User: What surface does this antibody Fv cover on its target, a response regulator receiver domain-containing protein from Algoriphagus?

Target: MLSTPIHRILLLDDDRIQKILTEKRLLKINSGIEFVYFDLPSKALDYLKTEQVDVLLVDLNLPEMSGWEFVDEVEKVSSKSKVILQSGSVEKEELHRANSDVRISDIFEKPLSESDLRSILGL

Starting design: VH: EVQLVQSGAEVKKPGSSVKVSCKASGYTFGYRPIHWVRQAPGQGLEWIGEIIPAFAEVKYNQKFKDRATLTVDKSTSTAYMELSSLRSEDTAVYYCARQDGVNDRSPLGVWGQGTLVTVSS VL: DIQMTQSPSSVSASVGDRVTITCKASQSISNYLAWYQQKPGKSPKLLIYKVGNRYSGVPSRFSDSGSGTDFTLTISSLQPEDFATYFCQQTYSSPLTFGGGTKVEIK

The predicted pose of the binder on its target:
């Protein structure tokens, strides 16, 4: 997993501004990254039924379900993706929940810096 | 490049304290724990504890709980390990290491260069 | 606390040899084990974690296996740069504990 090159990243965030910033910064770091974006969890889940991504970057606050509920749903489709959470504010309780959940690789506070995105890419 | 750079070697007398620094660079110093591990000469590795910089939240190996203090200075991206009431058996190389992710069962992916602490009368 | 017992304590081998190191946990740790390489005067380097997950930049000649209590690190064809001491570590629960190490030496 960690030794595998990252080619495809899926962002699930209903904030269009965050999508634009994240995509721009990712492509500046590596223009070969395939950036996949959804603003609805249900559409992201449909995509994941037939497609593989290396990284799932999931906002905790989403329409339809929480980011936590989305991670539960992703597990049902047997994704092997690295799951990374993001939030406008990372509270201590959210961090503790991520600490104890083996499915969660990392957590970041929005907006994600270039340094954060390099970490996500394993750089 | 992610790096952890530790303070230099120290020579201490029994009963004194030592404070080792670990300056992090190349990533956001925040939610990934910084661990402290020591290695006595010719011996294995011993976990001292960890700290989550964002909240200064600590866990200690019970063996060190009464003598070790882990702190951070977020403004300088620096972690500190202080060990008090030093004894000769505390002579060791002390390492800081960054956890490879936020999950409690993640490995230690990035290590500092180590700090030799020698305790002798 | 979970005790980690490594064997052998040392092994003499030649370039090209297959080397096997074992690590035993005093209770089940599922697959939450990490392997580190350490050369004299240097800090440990992560090789493999969570059984089967090779860290970035680690050559494919390093592999591991096991679950529960019994684990094995294998170097399929020993290279000159592989002469070092190897440690296992359980990542299952605090306190984190390490094996005693296995020194791989030139025969």

Model: It covers helix, loop and strand near the target's C-terminus, where hydrophobic V90, L95 and I107 lie among polar H96, N99, D106 and D116. Every binding verdict here, like every structure, is computed rather than measured. Antibody residues are marked HC or LC for heavy or light chain, and unmarked residues are the target's. Numbering is sequential along each chain.

User: HC R32 forms a salt bridge with D106. What does HC R32L do?

Model: Predicted binding is much weaker, and no reliable bound arrangement emerges. Leucine cannot pair with aspartate's charge, which probably accounts for the loss. The start remains the working design.

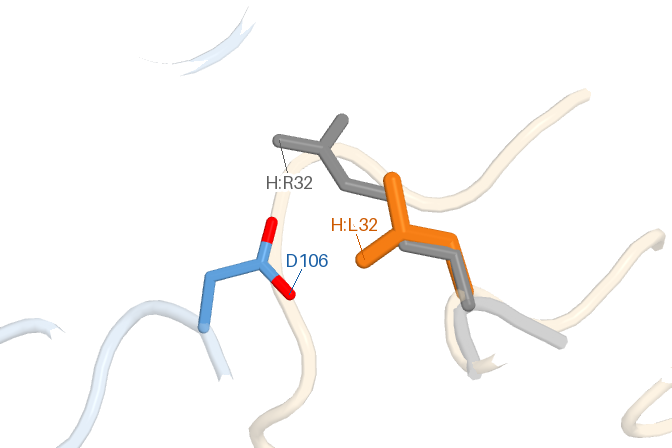
HC R32L beside target D106, with the old side chain gray, the new one orange and the target blue. Throughout, dashed lines are the polar contacts of just the one model drawn; only those that persist from model to model count as bonds in the text.

User: What about HC Y31F, where tyrosine rests against V90, L95 and I107?

Model: The modelled interaction gets stronger, and the change is kept. Phenylalanine retains those contacts and adds E109. A ring without the hydroxyl may better suit this largely hydrophobic patch.

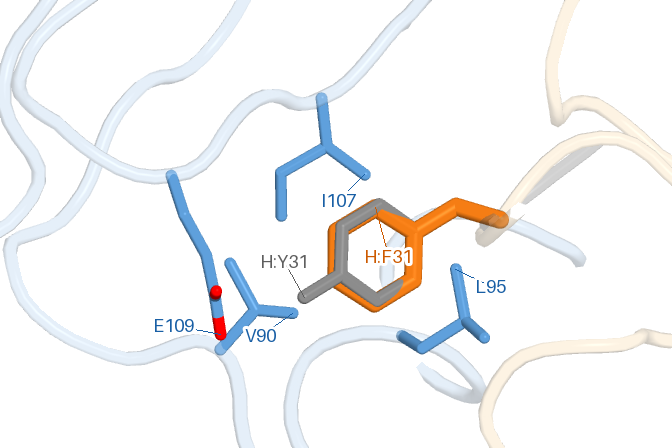
HC Y31F with target V90, L95, I107 and E109.

User: Next is HC Y27E+F55M. The tyrosine grazes S115 and S119, while the phenylalanine lies against E91, K92 and L95.

Model: The pair is predicted to diminish binding and is dropped. HC E27 brushes only S115, and HC M55 keeps the ring's partners. HC T28 loses its hydrogen bond to D116, and HC V102 its contact with L95. Those indirect losses may matter, but either change could be responsible.

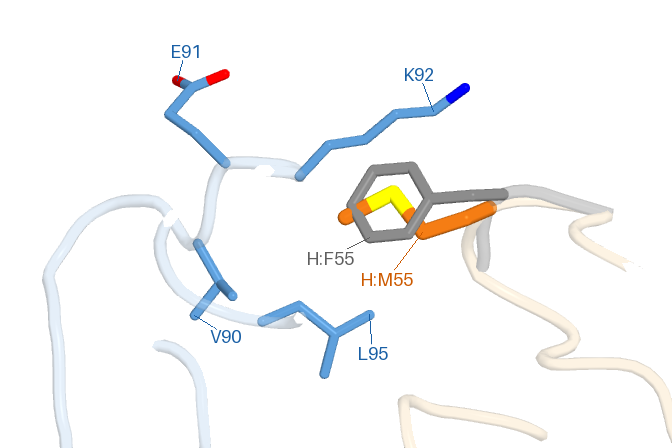
HC F55M with target V90, E91, K92 and L95.

User: HC Q99 has no lasting target contact. How does HC Q99R fare?

Model: It is more likely to bind, by the model, and joins the working design. The arginine just reaches target N99, and HC N103 gains a hydrogen bond to the A98 backbone. The benefit may come from how the loop settles.

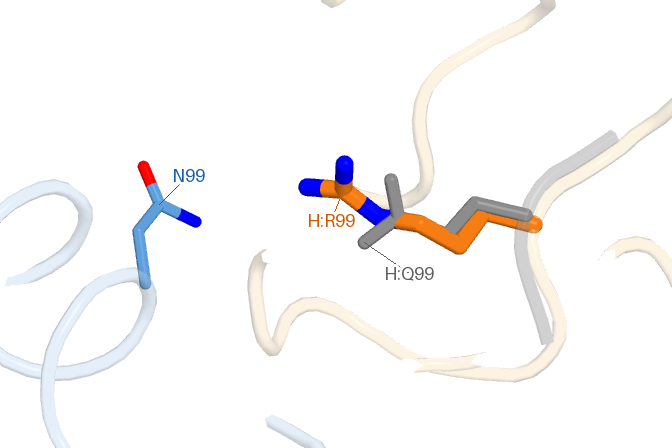
HC Q99R near target N99.

User: And HC T28S+D104K? The threonine hydrogen-bonds to D116, and the aspartate leans on N99, bonding backbone to backbone.

Model: Predicted binding is weaker, so neither stays. Both replacements preserve those contacts, and HC R105 now meets target V102, but HC N103 loses its bonds to the A98 and N99 backbones. The charge reversal may unsettle the loop, though this trial does not isolate it.

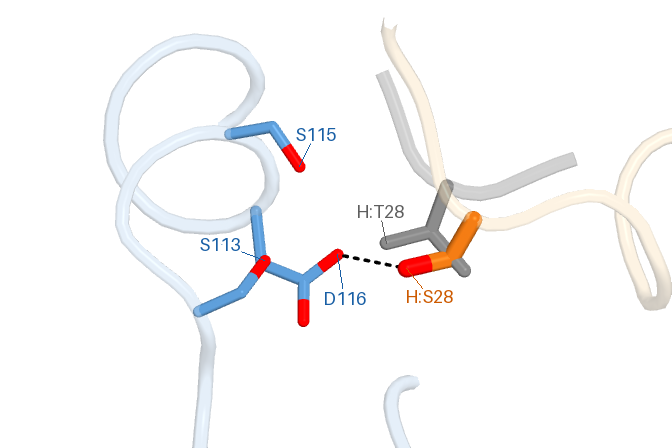
HC T28S with target S113, S115 and D116.

User: What happens with HC T28S+R32L, changing the partners of D116 and D106?

Model: The modelled interaction gets weaker, and the working design stands. Serine still bonds to D116, but leucine only skims D106. HC V102 trades L95 for A98 and I104, while HC N103 loses its A98 bond and touches target V102. The missing salt bridge is the likeliest cause, given the result for HC R32L alone.

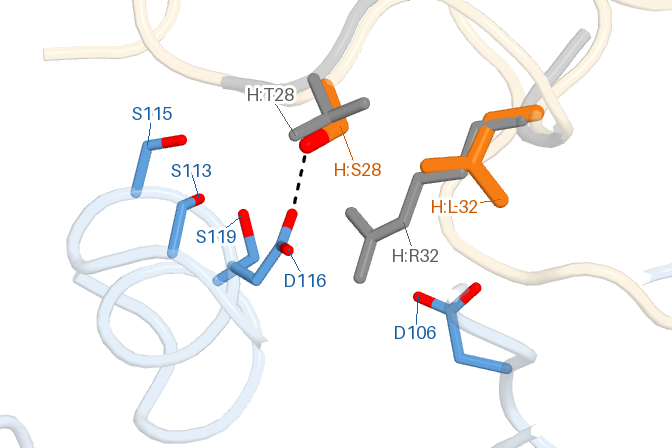
HC T28S+R32L with target D106, S113, S115, D116 and S119.

User: Consider HC F31Y+D104I. The ring touches V90, L95, I107 and E109, and the aspartate sits against N99.

Model: By the model, this version is less likely to bind, and it is set aside. Tyrosine hydrogen-bonds to E109, and isoleucine keeps only the backbone bond to N99. HC R99 gains a bond to N99, but HC V102 and HC N103 lose theirs, and the latter also releases A98. The new bonds apparently do not make up for the rearranged loop.

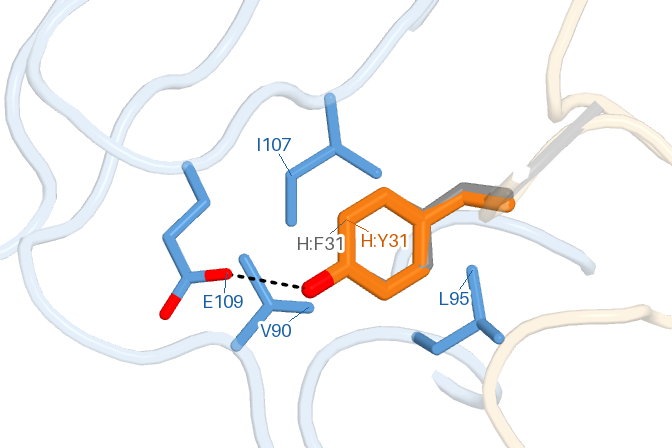
HC F31Y with target V90, L95, I107 and E109.

User: What of HC D100E+L108I, where neither original residue steadily touches the target?

Model: Together they are predicted to boost binding, and both are carried forward. Neither new residue makes steady contact, so the contacts do not explain the gain.

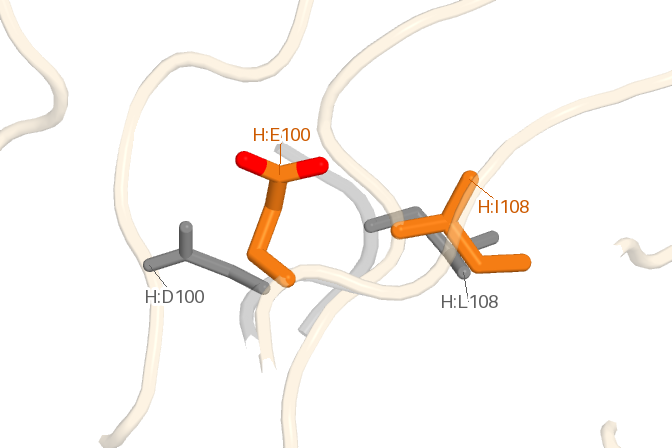
HC D100E+L108I, with no target residue close enough to draw.

User: Now take HC E57G + LC G52R. The glutamate touches and hydrogen-bonds to H96, while the glycine has no regular partner.

Model: Predicted binding is far weaker, and both are discarded. Neither replacement engages the target. Losing the hold on H96 is a plausible cause, although the LC change may contribute.

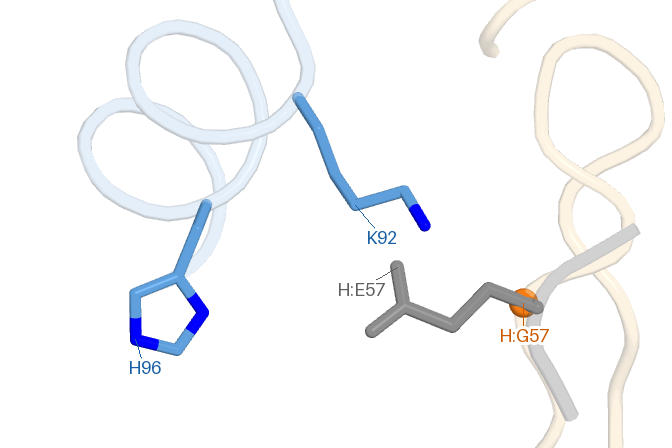
HC E57G with target K92 and H96.

User: How about HC I52L+V102A? Both original residues touch L95. The valine also contacts D106 and I107, and its backbone bonds to N99 and S105.

Model: The modelled interaction gets much weaker, leaving the working design as it is. Leucine still reaches L95, but alanine retains only D106 and the S105 bond. HC F31 also loses I107, and HC N103 its A98 bond. Alanine is probably too small to fill the site.

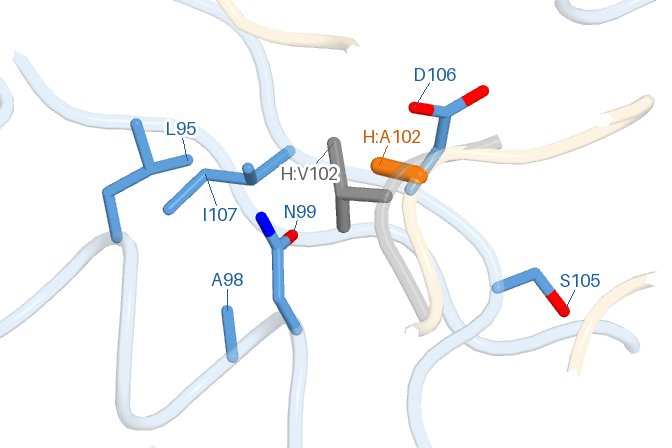
HC V102A with target L95, A98, N99, S105, D106 and I107.

User: And HC F31Y+V102A, where both original residues contact L95 and I107?

Model: This pair is predicted to diminish binding sharply and is not kept. There is no dependable structure to read contacts from. The recurring alanine points toward the valine's importance, though that change is never tried alone.

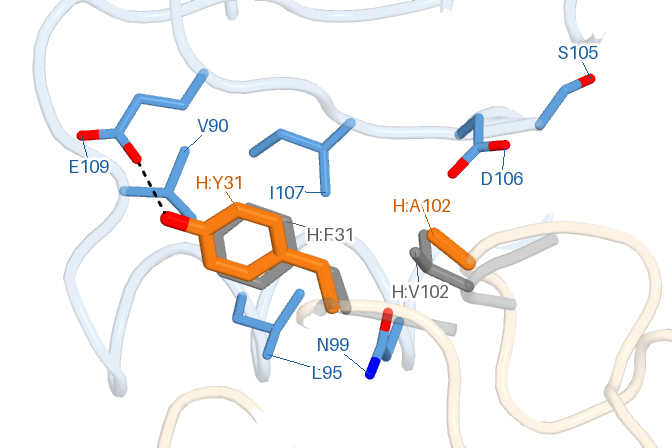
HC F31Y+V102A with target V90, L95, N99, S105, D106, I107 and E109.

User: HC V102S+N103Q replaces that valine and the asparagine bonded to the backbones of A98, N99 and D101. What follows?

Model: It is far less likely to bind, by the model, and is dropped. Serine bonds to the S105 backbone and touches D106, without L95 or I107. Glutamine bonds to the backbones of target D101, V102 and I104. These polar contacts seem a poor substitute for hydrophobic packing and the original bonds.

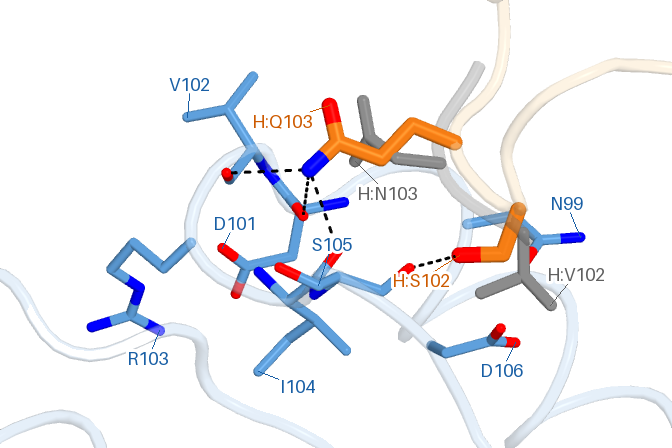
HC V102S+N103Q with target N99, D101, V102, R103, I104, S105 and D106.

User: What does HC T28E do at the hydrogen bond to D116?

Model: Predicted binding becomes much weaker, so threonine stays. Glutamate puts a negative charge beside D116, probably exchanging a hydrogen bond for repulsion.

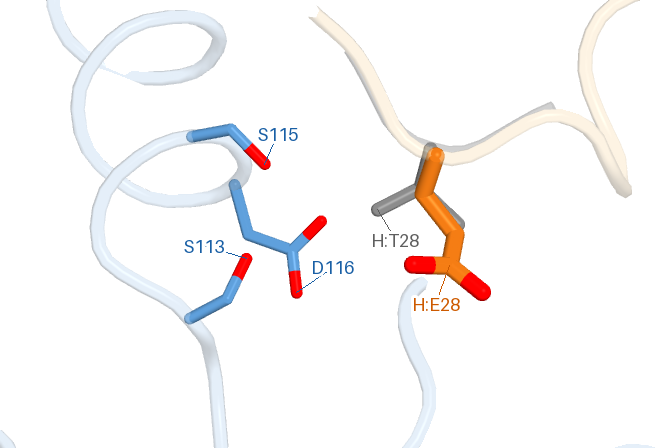
HC T28E with target S113, S115 and D116.

User: And HC Y27Q+F31M? The tyrosine brushes S115 and S119, and the phenylalanine covers V90, L95, I107 and E109.

Model: The modelled interaction gets far weaker, and neither is adopted. Glutamine touches and hydrogen-bonds to S115, and methionine keeps the ring's partners, but HC T28 loses its D116 bond. That bond disappears in both trials replacing HC Y27, so this tyrosine may support the loop. Flexible methionine may also fit less snugly than a ring.

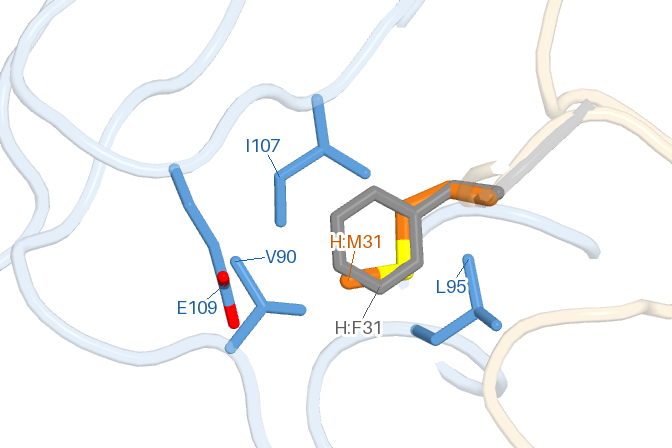
HC F31M with target V90, L95, I107 and E109.

User: Which design comes out best overall?

Model: The one carrying HC Y31F+Q99R+D100E+L108I. Its predicted binding is much stronger than the start's, and its interface is modelled with confidence.

Final design: VH: EVQLVQSGAEVKKPGSSVKVSCKASGYTFGFRPIHWVRQAPGQGLEWIGEIIPAFAEVKYNQKFKDRATLTVDKSTSTAYMELSSLRSEDTAVYYCARREGVNDRSPIGVWGQGTLVTVSS VL: DIQMTQSPSSVSASVGDRVTITCKASQSISNYLAWYQQKPGKSPKLLIYKVGNRYSGVPSRFSDSGSGTDFTLTISSLQPEDFATYFCQQTYSSPLTFGGGTKVEIK

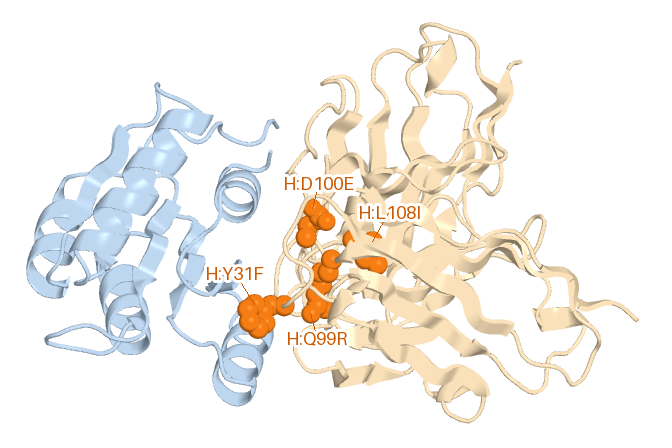
The final complex, with the target pale blue, the binder pale orange and side chains that differ from the start as orange spheres.

User: So what does this target want from a binder?

Model: The predictions favor a hydrophobic cluster around L95: phenylalanines at HC 31 and HC 55, with branched aliphatic side chains at HC 52 and HC 102. Around it, they favor positive HC R32 opposite D106, small neutral HC T28 beside D116, and HC E57 bonding to H96. HC N103 holds the target backbone, while the backbone of HC D104 bonds to N99. HC R99 and the pair HC E100 and HC I108 help with little or no direct contact.

The predictions disfavor negative charge beside D116 and losing the D106 salt bridge. With less certainty, because the evidence comes from paired changes, they also disfavor a smaller or polar residue at HC 102, removing the HC E57 side chain, and replacing HC Y27 or HC D104.